The binder covers a mostly helical surface of a putative bacterial Fis-like DNA-binding protein, where acidic and aromatic side chains lie beside a lysine-rich stretch near the C-terminus. The binder is a nanobody of 115 residues, numbered sequentially along its chain rather than by an antibody scheme.

Target sequence: MTQNNLDSLNETKISLRENVAEVMRHYFASLKGEEPCNVYDFFLDEIEEPLLTVVMKYTRNNQSEAARILGVSRGTLRTMLKKFDML

Starting nanobody: QVQLVESGGALVQPGGSLRLSCAASGFTVLSARMRWYRQAPGKEREWVAGMKAGTPSASYEDSVKGRFTISRDDARNTVYLQMNSLKPEDTAVYYCNVNYKGSYWGQGTQVTVSS

Modelled complex:
Amino acid sequence: MTQNNLDSLNETKISLRENVAEVMRHYFASLKGEEPCNVYDFFLDEIEEPLLTVVMKYTRNNQSEAARILGVSRGTLRTMLKKFDML
Amino acid sequence: QVQLVESGGALVQPGGSLRLSCAASGFTVLSARMRWYRQAPGKEREWVAGMKAGTPSASYEDSVKGRFTISRDDARNTVYLQMNSLKPEDTAVYYCNVNYKGSYWGQGTQVTVSS
Repeated sequence: MTQNNLDSLNETKISLRENVAEVMRHYFASLKGEEPCNVYDFFLDEIEEPLLTVVMKYTRNNQSEAARILGVSRGTLRTMLKKFDML
Repeated sequence: QVQLVESGGALVQPGGSLRLSCAASGFTVLSARMRWYRQAPGKEREWVAGMKAGTPSASYEDSVKGRFTISRDDARNTVYLQMNSLKPEDTAVYYCNVNYKGSYWGQGTQVTVSS
């Protein structure tokens, strides 16, 4: 599954909502009869990792600033970063 | 069909060691992010350790770092959690998880640490 980024979305005037819907439609089409399983958790995990990657780059790895931008505690951010092997 | 089967849970005394296994089928463990979680009675499930696809790199929750080691055996398509210096607070059902075209969990294996 190819993941679009926001810069590409802005260039084509396709909203984030529209791109998520398109990705989801392609995902379900690609299952070819396999039963979908825990799709909510699966896609949240797939979204969180690139989100954290971009925010950490934006803040030059400043965890306090990244936590403020994301609206979570620094402890919560650190747990998320460890879960994706980013610490 | 993705399937995960945990085994190796047991009753052990504090300070003891135990190795959990997660046998996988329907995908190759090397190609996927593999994680261990645990859930103690009355508590939320918590992430314990993980390995990224295609790399020996591993990450750990603070309370287990230095005591637990996640590893994988590509030939057996199996992920392990080596648990050393076990404490009563490590008592939980341990679950293996993979995100591979969906999120899949094993049935869990009980680890009990008590004197």

All structures and outcomes here are computed, and none has been tested by experiment. Each round mutates the incumbent, the best design so far, and mutations carry forward only if the variant displaces it. Mutations are always in the nanobody.

## Round 1

What does S59→T + N99→Y + G102→N do? In CDR2, S59 hydrogen-bonds to the target's K82 backbone and touches D85. In CDR3, N99 rests on the target's F42 and hydrogen-bonds to D45, while G102 grazes Y27, C37 and F42.

The modelled interaction gets weaker. No reliable pose emerges, so crowding by the larger CDR3 side chains is only a guess.

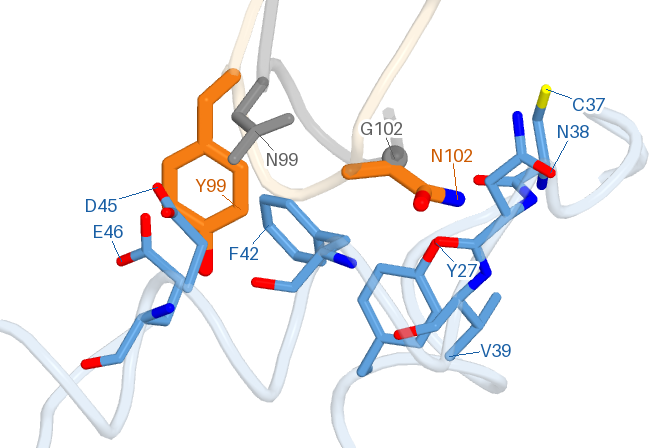
N99→Y and G102→N, overlaid on the earlier pose near target Y27, C37, F42 and D45, with old side chains gray, new ones orange and target residues blue. These views use one predicted model apiece and draw its polar contacts as dashes; only those that persist from model to model count as bonds in the text.

## Round 2

How does R33→E + R35→K fare? These CDR1 arginines form salt bridges with the target, R33 to E49 and R35 to D45, and lie against F84 and K83 respectively.

The pair is predicted to impair binding, and its placement is uncertain. Repulsion between the new glutamate and target E49 is plausible, though neither mutation is isolated.

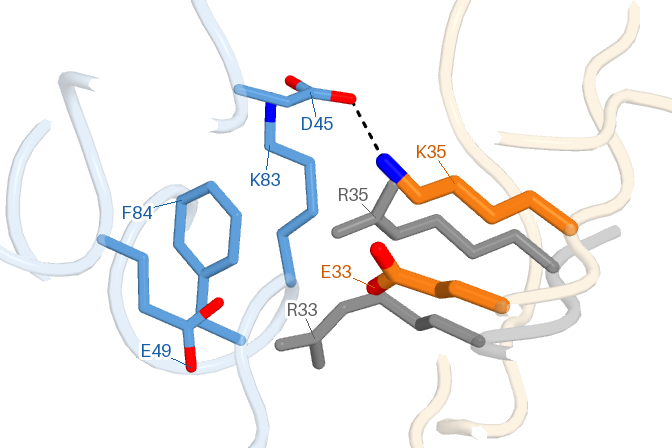
R33→E and R35→K beside target D45, E49, K83 and F84.

## Round 3

What happens with R35→L alone, at the residue that pairs with target D45 and leans on K83?

It is predicted to be neutral, and the incumbent stays. Leucine loses the salt bridge and only brushes K83. Removing a positive charge next to that lysine may offset the loss.

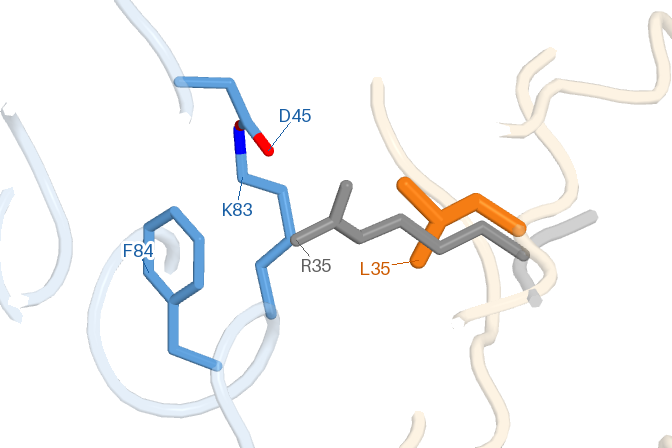
R35→L near target D45, K83 and F84.

## Round 4

What about A53→P + N99→R + K101→R? A53 in CDR2 has no lasting target contact, N99 meets F42 and D45, and the backbone of K101 in CDR3 hydrogen-bonds to target Y27.

The variant comes out behind in the prediction. With no dependable pose, the contacts cannot say which mutation is responsible.

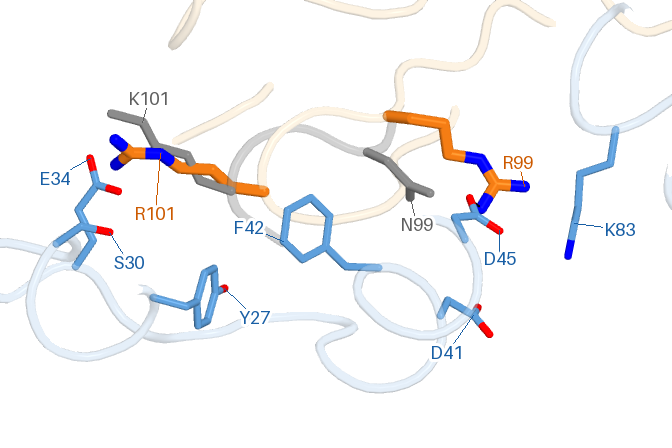
N99→R and K101→R among target Y27, E34, F42 and D45.

## Round 5

Where does K52→L + S59→K + N99→Y lead? The CDR2 residues K52 and S59 both touch target D85, S59 also bonds to the K82 backbone, and N99 contacts F42 and D45.

The set is computed to be unfavorable, with no settled binding position. Lysine at 59 might be repelled by target K82, or tyrosine might fit poorly at 99.

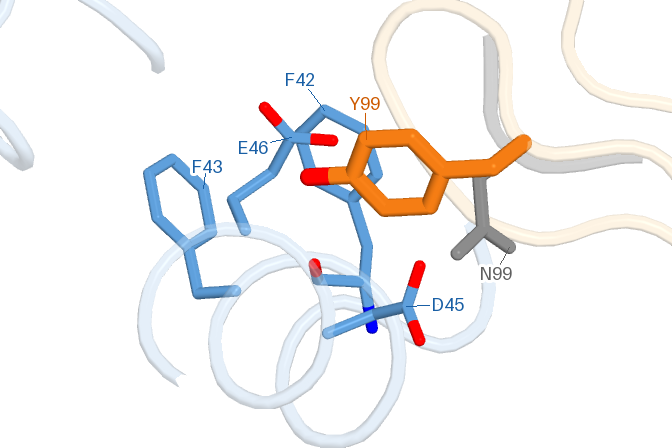
N99→Y overlaid on the earlier pose, near target F42, D45 and E46.

## Round 6

What follows from A53→P + A58→T + N99→L? In CDR2, A53 makes no steady contact and A58 skims target D85, while N99 hydrogen-bonds to D45 beside F42.

Predicted binding gets weaker, and the pose is unresolved. Leucine cannot keep asparagine's side-chain hydrogen bond, but proline could also distort CDR2.

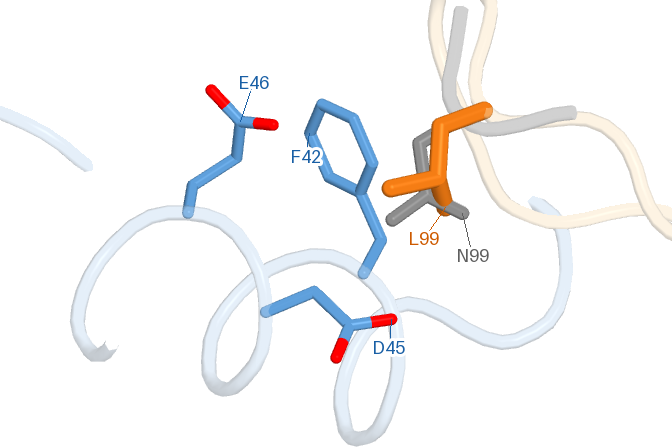
N99→L beside target F42, D45 and E46.

## Round 7

How does R33→N + N99→L + G102→Y compare? R33 pairs with target E49 and rests on F84, N99 meets F42 and D45, and G102 lightly touches Y27, C37 and F42.

This combination is predicted to be deleterious and has no convincing pose. It removes a charge facing an acidic patch and adds bulk to CDR3, either of which could matter.

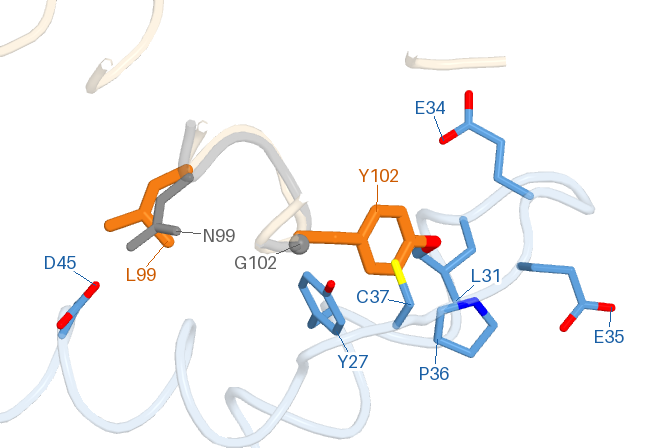
N99→L and G102→Y with target Y27, L31, C37 and D45.

## Round 8

What is the effect of G102→A + S103→G? Next to G102's light contacts, S103 uses its backbone to hydrogen-bond with target C37 and N38, and sits against F42.

The prediction puts the variant behind, without a trustworthy pose. Moving the glycine may alter the loop shape that lines up those backbone bonds.

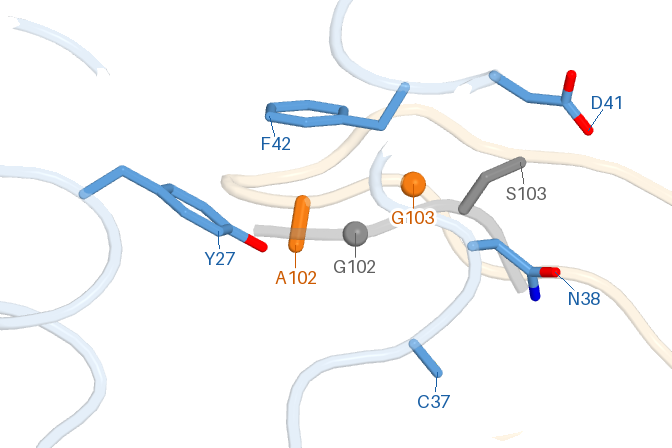
G102→A and S103→G near target C37, N38 and F42.

## Round 9

What does R33→K do to a residue that bridges to target E49 and lies on F84?

The modelled interaction gets stronger, and this variant becomes the incumbent. K33 forms salt bridges with D45, E46 and E49, and the nanobody's K52 gains a hydrogen bond to the target's F84 backbone. Lysine's compact charged tip probably fits among the three acids better than arginine's broad one.

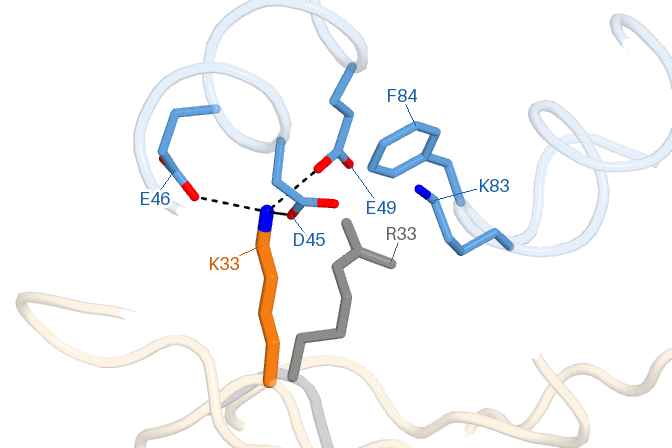
R33→K with target D45, E46, E49 and F84.

## Round 10

How does K101→D fare, given that K101 bonds to target Y27 through its backbone?

It is computed to be strongly unfavorable, and the pose becomes unreliable. Aspartate could in principle keep a backbone bond, so repulsion from the target's nearby E34 and E35 is a likelier cause.

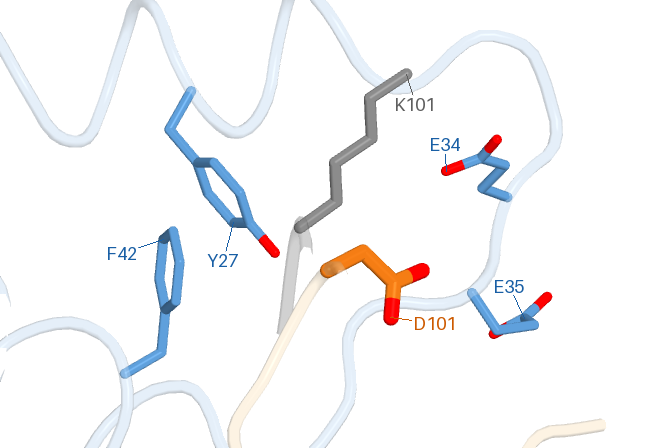
K101→D near target Y27, E34 and E35.

## Round 11

What comes of S59→G + S103→D? S59 contacts target K82 and D85, and S103 lies along C37, N38 and F42.

The pair falls far behind in the prediction, with no clear docking position. Aspartate may be repelled by target D41, while glycine gives up side-chain packing on D85.

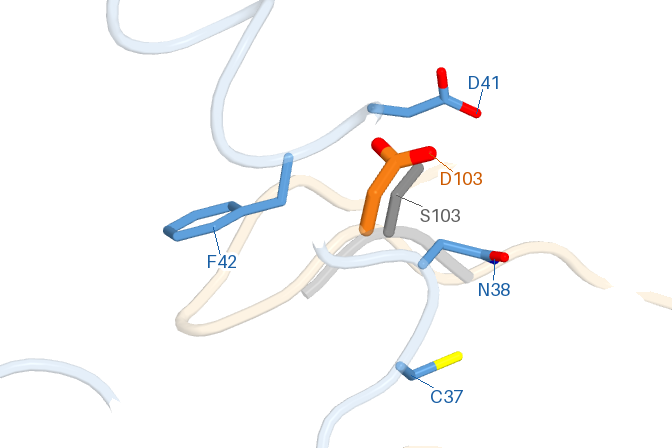
S103→D beside target C37, N38, D41 and F42.

## Round 12

What about S59→D + N99→W + Y104→F? S59 meets target K82 and D85, N99 meets F42 and D45, and Y104 in CDR3 rests on C37.

These mutations are predicted to impair binding severely, and no firm pose is found. An acid next to target D85 and a bulky ring at 99 are both possible causes.

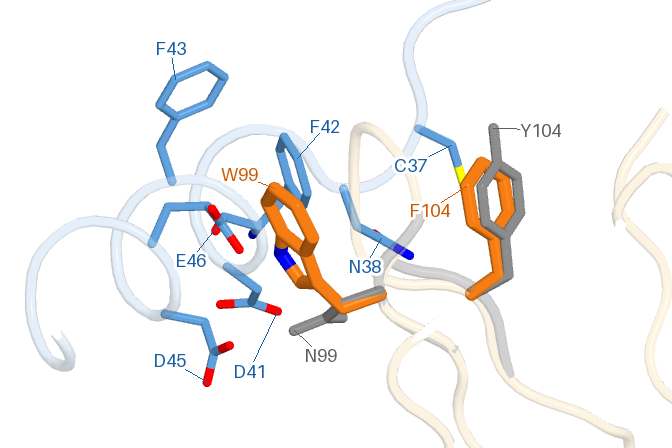
N99→W and Y104→F overlaid on the earlier pose, near target C37, F42 and D45.

## Round 13

What happens when R35→P replaces the arginine contacting target D45 and K83?

The modelled interaction gets much weaker, leaving the pose in doubt. Since leucine was tolerated earlier, the lost charge seems an insufficient explanation. Proline probably disturbs the nanobody's β-strand here.

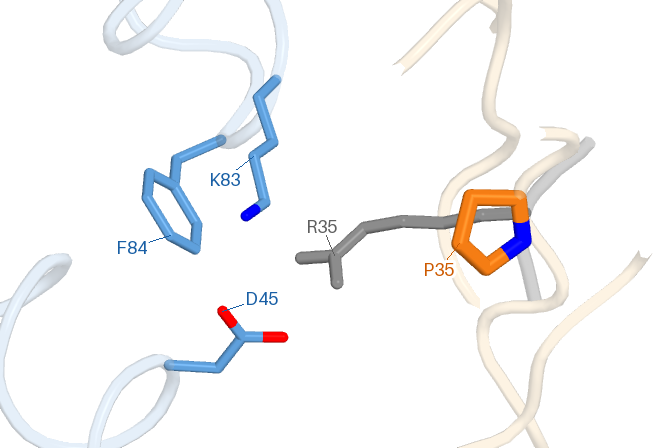
R35→P near target D45, K83 and F84.

## Round 14

And what does R35→D do at that same site, between target D45 and K83?

It is predicted to be deleterious, with no well-defined pose. Repulsion from D45 plausibly outweighs any attraction to K83.

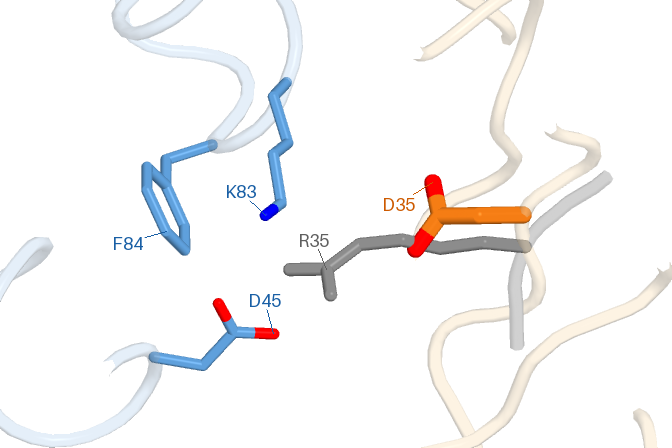
R35→D near target D45, K83 and F84.

## Round 15

How does S57→R + N99→M compare? S57 in CDR2 hydrogen-bonds to target D85, and N99 touches F42 while bonding to D45.

The variant comes out far ahead in the prediction and becomes the incumbent. R57 lies against D85 and forms a salt bridge with it, M99 nestles against F42 and D45, and the nanobody's R35 now sits close to the like-charged target K83. Charge pairing and methionine's flexible, unbranched chain may both help, but their shares are unknown.

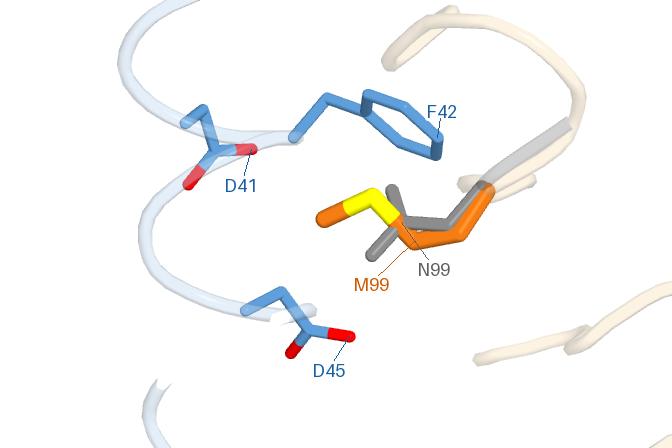
N99→M beside target D41, F42 and D45.

## Round 16

Where does S31→D + R35→Y + K101→R lead? S31 in CDR1 has no steady contact, R35 pairs with target D45 but sits near K83's positive charge, and K101 bonds to Y27 through its backbone.

The set is predicted to improve binding, and all three mutations carry forward. Y35 hydrogen-bonds to D45 and packs against D45 and K83, while the nanobody's framework Y37 gains a hydrogen bond to K83. R101 keeps the Y27 bond and adds a salt bridge to E34 and a hydrogen bond to the S30 backbone. D31 makes no lasting contact. Relief of repulsion at 35 and extra reach at 101 are both plausible, though neither is isolated.

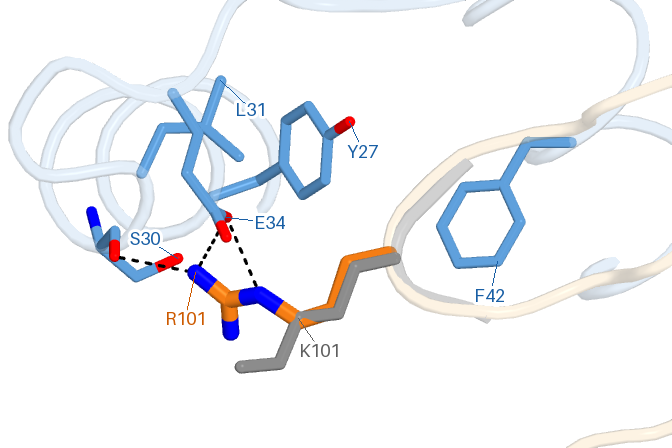
K101→R with target Y27, S30 and E34.

## Round 17

What does K33→R + R57→S + M99→T do? K33 pairs with target D45, E46 and E49, R57 pairs with D85, and M99 rests on F42 and D45.

The combination is computed to be markedly unfavorable. R33 reaches only E46 and E49, S57 offers D85 a hydrogen bond instead of a salt bridge, and T99 touches only F42. The nanobody's Y35 also loses its hold on D45. Losing so much around D45 probably contributes, alongside the change at D85.

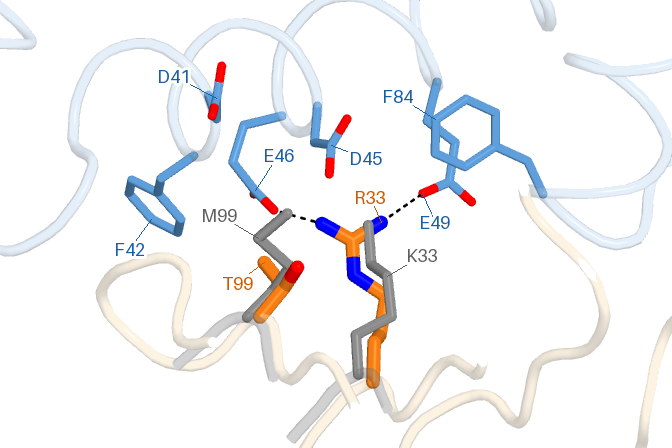
K33→R and M99→T near target F42, D45, E46 and E49.

## What the target favors

The best design is the round 16 variant, carrying S31→D + R33→K + R35→Y + S57→R + N99→M + K101→R. It comes out far ahead of the start in the prediction, with a confidently modelled interface.

Final nanobody: QVQLVESGGALVQPGGSLRLSCAASGFTVLDAKMYWYRQAPGKEREWVAGMKAGTPRASYEDSVKGRFTISRDDARNTVYLQMNSLKPEDTAVYYCNVMYRGSYWGQGTQVTVSS

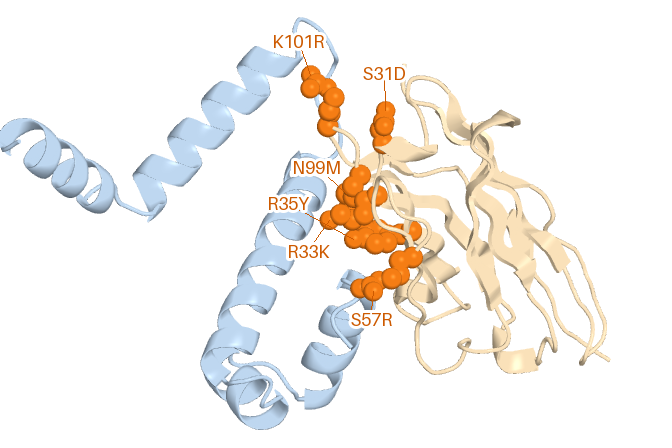
The final complex, with the target pale blue, the nanobody pale orange and side chains that differ from the start as orange spheres.

The predictions favor positive charges facing the target's acids: lysine at nanobody position 33 for D45, E46 and E49, arginine at 57 for D85, and arginine at 101 for E34. Between target D45 and K83, position 35 suits an uncharged tyrosine that can both pack and hydrogen-bond, and methionine at 99 covers F42 and D45. Of these choices, only lysine at 33 is supported by a single mutation.

The best model also keeps the nanobody's W47, S59 and D62 around target K82, K52 against E49 and F84, and G102, S103 and Y104 along the loop containing C37. The predictions disfavor aspartate at 35 or 101 and proline at 35. With less certainty, since other mutations came along, they also argue against acids at 33, 59 or 103, aromatic rings or leucine at 99, and replacing G102.